How does a binder take hold of a surface where acids, bases and greasy side chains lie side by side? Burying a charged or polar group costs it its water, so the binder must offer a partner in exchange while still fitting the nonpolar patches. That is the problem posed by this site of helices and loops on methylated-DNA--protein-cysteine methyltransferase from Trichoplax.

The target sequence is: MDDEIEMAEVLVPIGKIRIQLSAGILNKIKILPAQGKCVKVARLDGDFKQLSPPMQKCVEWMLAYFNNIKQMPLNASELPLPAFDEDSFTSKVYKTLTEEIGPGKTISYGDLASLAGRDRAARAVGSAMKRNDLPIVIPCHRVVKNDGGLGNYSSYNGCITKEWLIKHEQSC

The starting binder, a nanobody, is: QVQLVESGGGLVQAEGSLRLSCLVSGDTSNIVFLGWYRQAPGKQREFVARILSSGGIGYADSVRGRFTISKDNSKKTLYLQMGSLQPEDTAVYYCRLSQGRGYWGQGTQVTVSS

Predicted structure:
């Protein structure tokens, strides 16, 4: 069955965030370059009242992340996320990351692997970070190397975006 | 920046008990967890126990019910109370601190004789 696709874009200091729902489920987030100058205060590009209720929740969450991170609870359980495979190590990694590694904290690939139940699986964590379709919401930018180095980041502008997100969370 | 110093290892007979300590110094404001790992001769390091900053506690299946992890924030010390010790518990025990960057202690030897 073809699923109805809904998209919204939020203008943010680092470019823009494209949010995609499929049949009311959040299935893709992309960090994209802005056309023109980046905004200082995040805002929706479009009309909020025309969005579906589940998209309204995603947009509100994203606006709060960029504009009001200290003042609002920002956990992914409030969002219309896809069902996770309970037996998948990748799903355990995403769950552990979103539940235990809050804004302003970072964790190494190896320690996240250990928390997710596979003590020696740092490379599998790295692969899970590369495959993350929901950056920011599943906070792969918080995963760093054991020596504190940033490592790689797959989203637009690579490590510049990763560093920006970490600093944004730590400055709040 | 962070130093971890283990103590309390030694020789003990099977079914005996030991308490390990790990003194933590330096900047600990962003800890994710503190924990214990061990490495037996000829084997890879393995997880033993951890305390999350959120308060959650986890144990390896091999030690659940026999070992108890705890901490005393006023003394900046992590503990591992080990009971019902068996020869297969013989290992060097390491303290681990995770705060983005990870830190290890030097280790303390635990030897369980039969």
């Amino acid at each position: 069955m073809d699923d109805e696709i809904e998209m919204a874009e939020v203008l943010v200091p680092i470019g823009k965030i494209r949010i995609q729902l499929s049949a009311g489920i959040l299935n893709k987030i992309k960090i994209l370059p802005a056309q023109g100058k980046c905004v200082k205060v995040a805002r929706l590009d479009g009309d909020f009242k025309q969005l579906s209720p589940p998209m309204q929740k995603c947009v509100e969450w994203m606006l709060a992340y960029f504009n009001n991170i200290k003042q609002m609870p920002l956990n992914a359980s409030e969002l219309p996320l896809p069902a996770f495979d309970e037996d998948s190590f990748t799903s355990k990694v995403y769950k552990t990351l979103t539940e235990e590694i809050g804004p302003g904290k970072t964790i190494s690939y190896g320690d996240l692997a250990s928390l997710a139940g596979r003590d020696r699986a740092a490379r599998a964590v790295g692969s899970a970070m590369k495959r993350n379709d929901l950056p920011i919401v599943i906070p792969c930018h918080r995963v760093v190397k054991n020596d504190g180095g940033l490592g790689n980041y797959s989203s637009y502008n690579g490590c510049i975006t990763k560093e920006w997100l970490i600093k944004h969370e730590q400055s709040c | 920046q962070v130093q971890l110093v283990e103590s309390g290892g030694g020789l003990v007979q099977a079914e005996g008990s030991l308490r390990l300590s790990c003194l933590v110094s330096g900047d600990t404001s962003n800890i994710v967890f503190l924990g214990w790992y061990r490495q037996a001769p000829g084997k890879q390091r393995e997880f033993v126990a951890r305390i999350l900053s959120s308060g959650g506690i986890g144990y390896a299946d091999s030690v659940r019910g026999r070992f108890t992890i705890s901490k005393d924030n006023s003394k900046k010390t992590l503990y591992l109370q080990m009971g019902s010790l068996q020869p297969e518990d013989t290992a060097v025990y390491y303290c681990r601190l995770s705060q983005g960057r990870g830190y290890w202690g030097q280790g303390t030897q635990v030897t369980v004789s039969s």

All structures and outcomes here come from computation, not experiment. Residues are numbered sequentially along each chain, not by an antibody scheme. Each step makes swaps in the binder and is compared with the baseline, the best design up to that point.

Problem: How does a variant with V32->S in CDR1, L52->K in CDR2 and R96->K in CDR3 fare against the starting baseline?

Solution: It is predicted to fare far worse, with no dependable binding arrangement. In the baseline, V32 rests against target I101 and L52 against target L115, while R96 forms a salt bridge with target D111 and a hydrogen bond to target N146. Putting polar groups against greasy partners is plausibly costly, though we cannot separate the swaps.

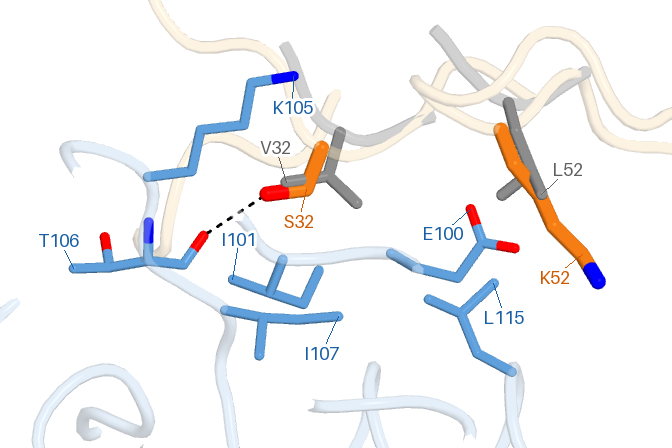
V32->S and L52->K near target I101 and L115, with old side chains gray, new ones orange and target residues blue. In every panel, a dashed line is a polar contact in that particular model; the discussion ignores those that don't recur across predictions.

Problem: Judge S53->Y in CDR2 with G100->N and G102->L in CDR3. Does binding drop?

Solution: Yes, predicted binding drops steeply, and the complex no longer settles reliably. S53 hydrogen-bonds to target K105 in the baseline. The glycines bond backbone to backbone, G100 with target T106 and S108, G102 with target N146. Such close approaches may leave little room for side chains.

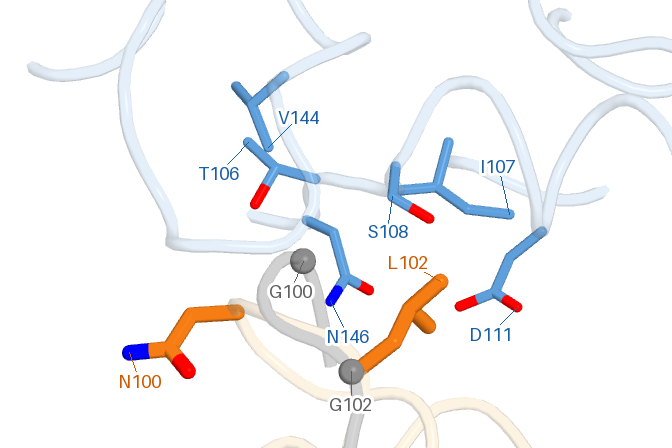
G100->N and G102->L, laid onto the earlier pose, near target T106, S108 and N146.

Problem: Consider Q99->E and G100->T, both in CDR3. Are they worth making?

Solution: Probably not; a large fall in binding is predicted, and the binder's placement becomes uncertain. Q99 only grazes target T106, whereas G100 pairs with the target backbone. Threonine's branched side chain could obstruct that pairing, though the new charge beside it may also matter.

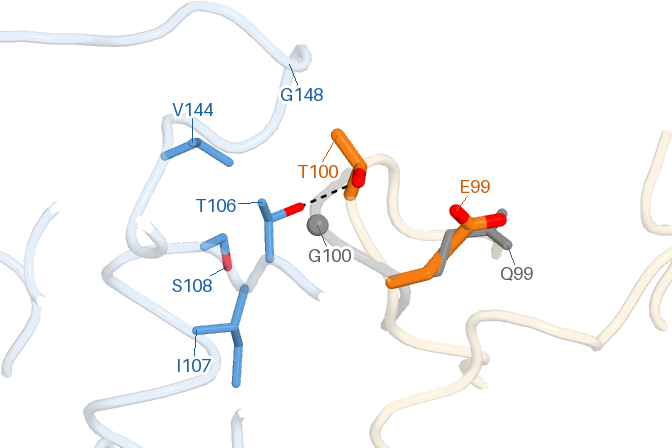
G100->T and Q99->E near target T106, I107 and S108.

Problem: How does the design fare with N30->Y and F33->P in CDR1, plus G102->S?

Solution: Far worse, by prediction, with no trustworthy complex to inspect. N30 merely brushes target G104, but F33 lies against target D111 and L115. Proline removes that aromatic surface and constrains the backbone, while serine may disturb the bond that G102 makes to target N146.

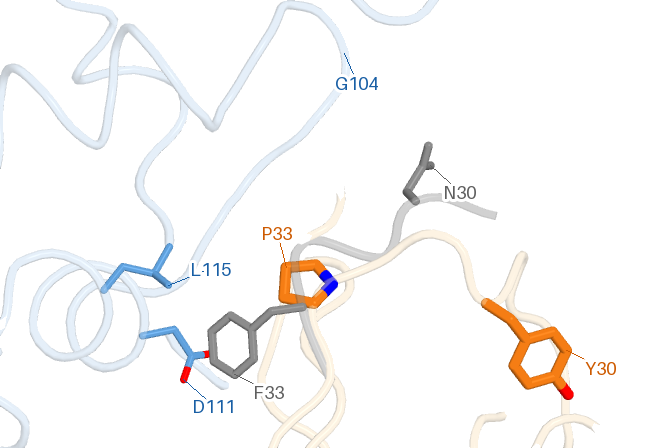
F33->P and N30->Y, laid onto the earlier pose, near target G104, D111 and L115.

Problem: Judge L52->N with S53->Q in CDR2. Does binding drop?

Solution: Yes, it is expected to drop sharply, and no convincing arrangement emerges. Asparagine sets a polar amide where leucine meets target L115, and glutamine may be too long to reproduce serine's hydrogen bond to target K105. Either could be responsible.

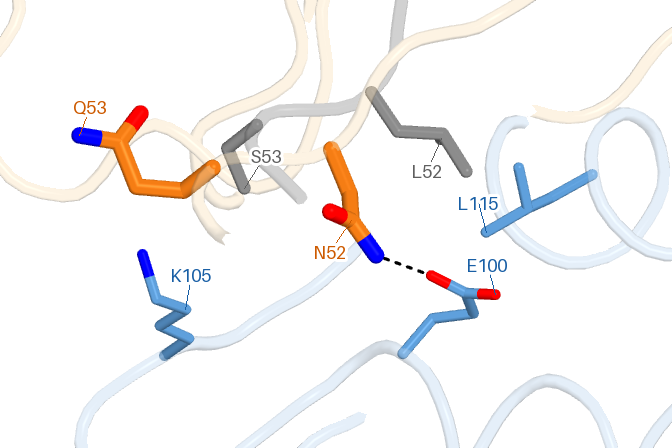
L52->N and S53->Q near target E100, K105 and L115.

Problem: Are I31->A in CDR1 and S98->L in CDR3 worth making?

Solution: Probably not; predicted binding falls a long way, leaving the docking in doubt. I31 has only glancing contact with target K105, but S98 sits against target D111 and hydrogen-bonds to it. Leucine would crowd that carboxylate without offering a donor, making it the likelier culprit.

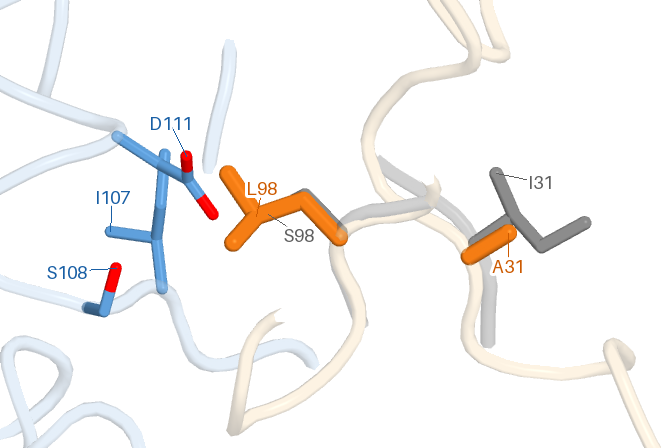
S98->L and I31->A, laid onto the earlier pose, near target I107, S108 and D111.

Problem: How does N30->R, alone in CDR1, compare with the baseline?

Solution: It is predicted to fare better. Where asparagine scarcely reaches target G104, arginine hydrogen-bonds to the backbone of target G104 and Q170 and leans against Q170. The neighbouring binder residue I31 also gains a backbone hydrogen bond to target K105. Added reach seems to engage this edge of the site, and R30 joins the baseline.

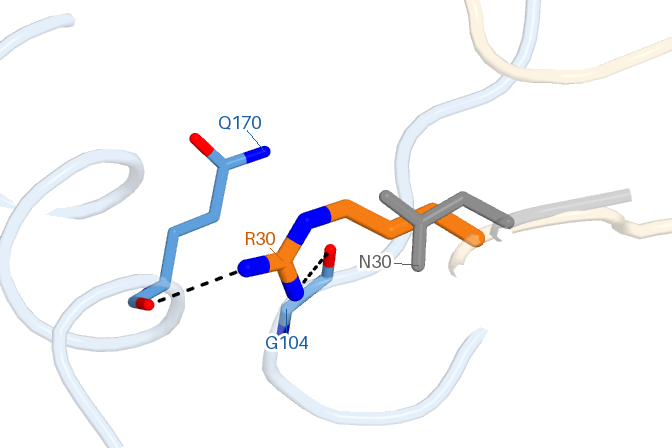
N30->R beside target G104 and Q170.

Problem: Judge I31->K in CDR1 with R96->Y and Q99->E in CDR3. Does binding drop?

Solution: No, predicted binding climbs. K31 retains the backbone bond to target K105, and binder E99 gains one to target T106. Y96 gives up arginine's salt bridge to target D111 and its bond to N146, instead hydrogen-bonding to D111 and resting against it. Elsewhere, S53 loses its bond to target K105, and R101 stops lying against target D147.

No single swap can claim this mixed exchange, and all three enter the baseline. Since Q99->E is tolerated here, suspicion for the third step shifts toward G100->T.

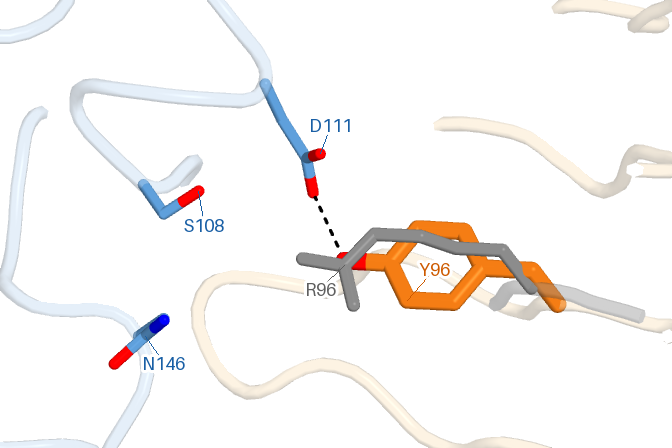
R96->Y near target S108, D111 and N146.

Problem: Are L52->F and S54->T, both in CDR2, worth making?

Solution: Probably not; a large loss of binding is predicted. F52 touches target E100 and L115 just as leucine does, and T54 keeps serine's hydrogen bond to E100 while adding close contact. However, V32 loses target I101, and R50 loses its hydrogen bond to target S114. The extra bulk may shift the binder, so that local contacts survive at their neighbours' expense.

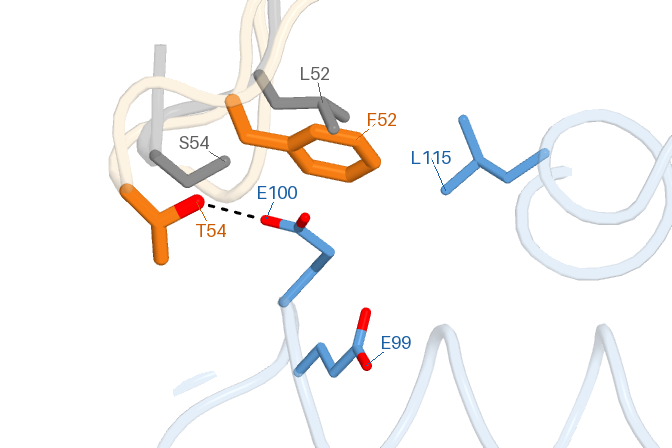
L52->F and S54->T near target E99, E100 and L115.

Problem: How does the design fare with R30->E and F33->H in CDR1, plus S98->L?

Solution: The prediction is far worse, without a reliable bound structure. Glutamate cannot donate hydrogen bonds to the backbone of target G104 and Q170 as arginine does. Histidine offers target L115 a more polar ring, and leucine again removes the hydroxyl serving target D111. Any of these could contribute.

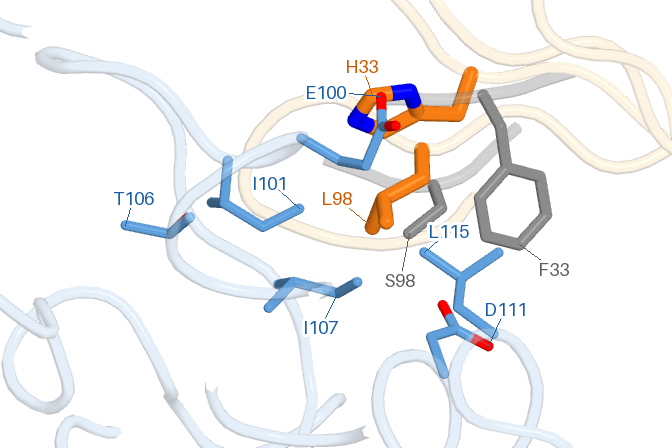
F33->H and S98->L, laid onto the earlier pose, near target I107, D111 and L115.

Problem: Judge Y96->H alone in CDR3. Does binding drop?

Solution: Yes, it is predicted to drop. Like tyrosine, histidine hydrogen-bonds to target D111 and lies against it. Binder Y37 gains a bond to target S114, and S98 nestles against D111, but F33 loses target L115 and binder E99 loses its bond to target T106. The smaller ring may seat the binder differently; touching D111 is apparently not enough.

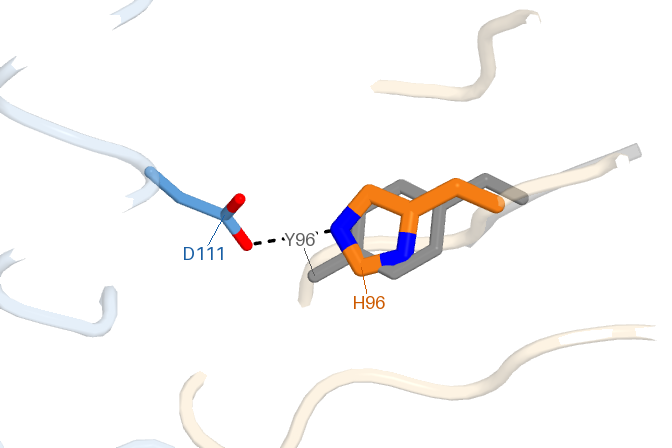
Y96->H beside target D111.

Problem: Are R30->H, V32->K and F33->H, all in CDR1, worth making?

Solution: Probably not; binding is expected to fall heavily, and no stable placement is found. Histidine lacks R30's reach toward target Q170. Lysine puts a positive charge where V32 meets target I101 and the similarly charged K105, and F33's nonpolar contact with target L115 is put at risk too.

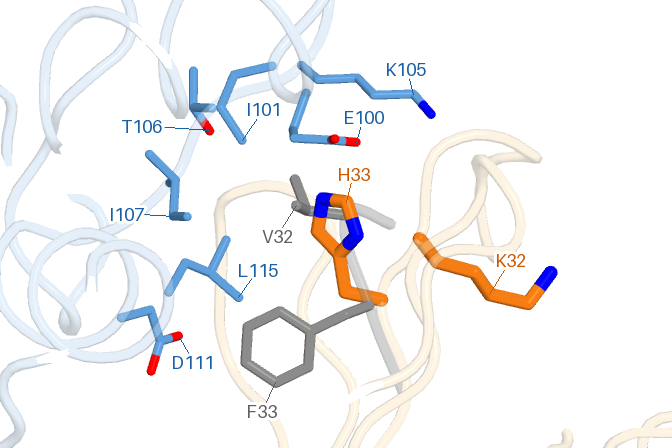
F33->H and V32->K, laid onto the earlier pose, near target I101, K105 and L115.

Problem: How do R30->L in CDR1 and E99->Q in CDR3 fare against the baseline?

Solution: About equally, by prediction, so the baseline stays. L30 trades arginine's hydrogen bonds for snug contact with target G104 and K105. Q99 loses the backbone bond to target T106, and V32 shifts from target K105 to I107. Nonpolar contact may compensate for lost bonds, which suggests that arginine is not the only way to fill position 30.

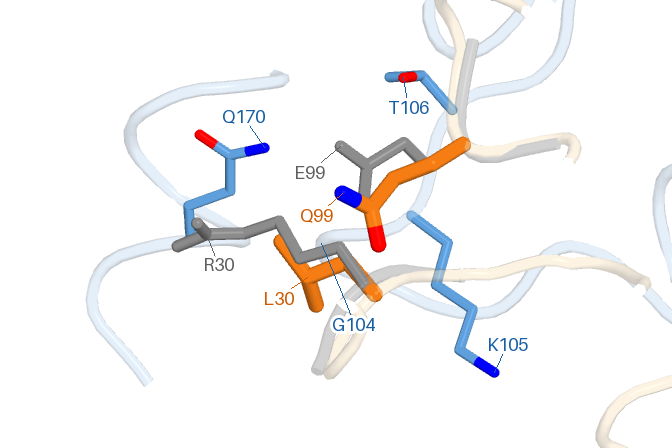
R30->L and E99->Q near target G104, K105, T106 and Q170.

Problem: Judge R30->N in CDR1 with E99->L and G100->T in CDR3. Does binding drop?

Solution: Yes, the predicted drop is severe, and the binding geometry is unresolved. N30 undoes an earlier gain, while the other swaps alter the stretch that bonds to target T106. Every variant replacing G100 has fared badly, consistent with a need for glycine, although none changes it alone.

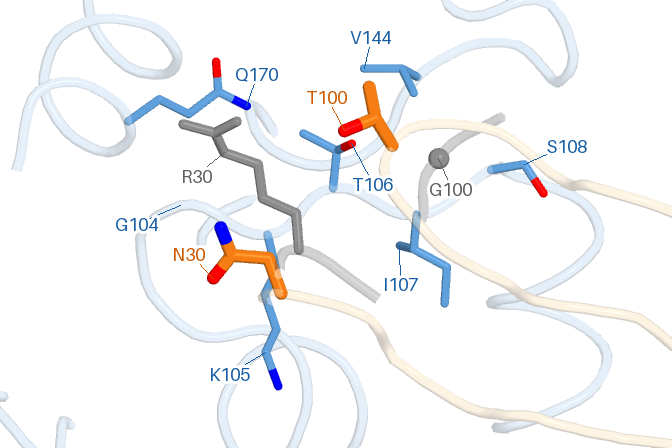
G100->T and R30->N near target G104, T106, S108 and Q170.

Problem: Are S53->D and G56->R, both in CDR2, worth making?

Solution: Probably, yes; a gain in binding is predicted. S53 by now hardly meets target K105, and G56 has no lasting target contact. D53 forms a salt bridge with K105, and R56 forms one with target E100. Matching these opposite charges seems to outweigh the loss of binder E99's bond to target T106. Both swaps enter the baseline and share the credit.

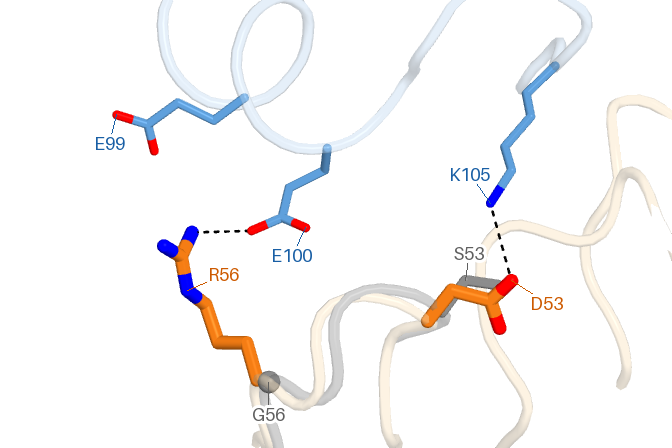
G56->R and S53->D near target E99, E100 and K105.

Problem: How does the design fare with R30->S in CDR1, R50->D in CDR2 and S98->K in CDR3?

Solution: It is predicted to fare far worse, with no credible docking. Serine shortens position 30, and aspartate removes the long R50 side chain that bonds to target S114 and lies along S114 and L115. Lysine might seem a natural partner for target D111, but it may not fit the space that S98 occupies.

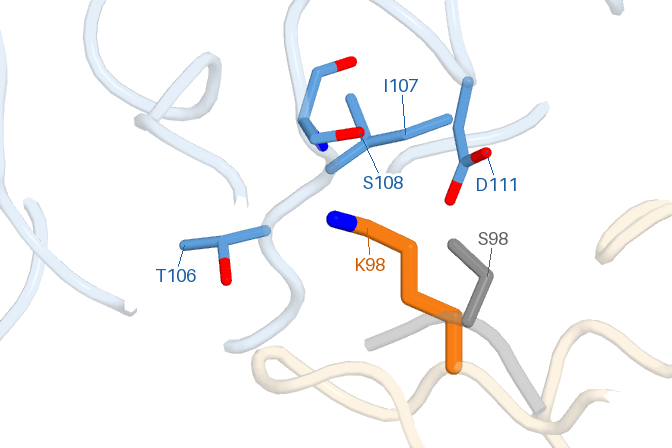
S98->K, laid onto the earlier pose, near target S108 and D111.

Problem: Judge R50->F and S54->T in CDR2 with Y96->T in CDR3. Does binding drop?

Solution: Yes, computed binding drops greatly, and the complex is poorly defined. Phenylalanine cannot supply R50's hydrogen bond to target S114, and T96 lacks the ring that covers target D111. T54 adds a methyl group beside target E100. Their separate costs are unknown.

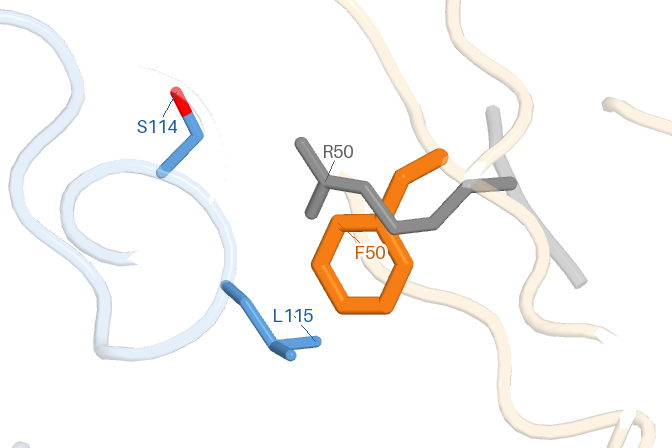
R50->F near target S114 and L115.

The best design overall carries N30->R, I31->K, S53->D, G56->R, R96->Y and Q99->E. It is predicted to bind far better than the start, with a confidently modelled interface.

Its sequence is: QVQLVESGGGLVQAEGSLRLSCLVSGDTSRKVFLGWYRQAPGKQREFVARILDSGRIGYADSVRGRFTISKDNSKKTLYLQMGSLQPEDTAVYYCYLSEGRGYWGQGTQVTVSS

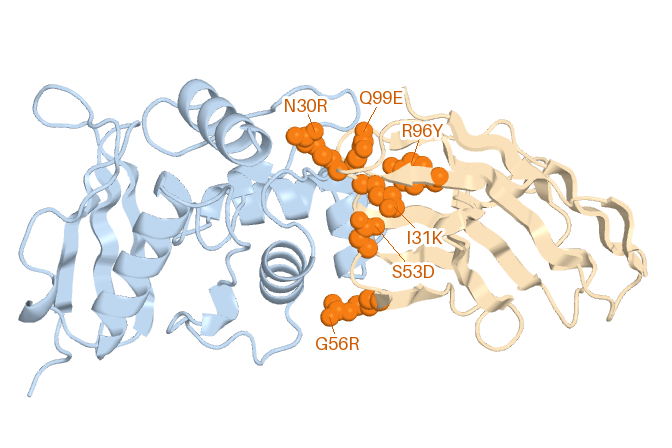
The whole final complex, with the target pale blue, the binder pale orange and side chains that differ from the start as orange spheres.

So what does this target want? The predictions favor nonpolar side chains at binder V32, F33 and L52, covering target I101 and L115. Around them, they favor matched polar partners: an acid at 53 for target K105, a base at 56 for target E100, serine at 54 for that same glutamate, and R50 for target S114. Target D111 appears best served by a small hydroxyl at 98 and tyrosine at 96, where histidine does worse.

The predictions also favor a side chain at 30 that reaches the target, such as arginine or perhaps leucine, and glycine at 100 for backbone pairing with target T106. Framework Q44 and R45 hold target R120, and R101 bonds to target D147, though none of these is varied.

The changes to avoid appear to be polar groups in the nonpolar patch, added bulk at 52 and 54 together or at 98, and side chains on the CDR3 glycines. Because those warnings come from combined swaps, they are firmer as a pattern than at any single position.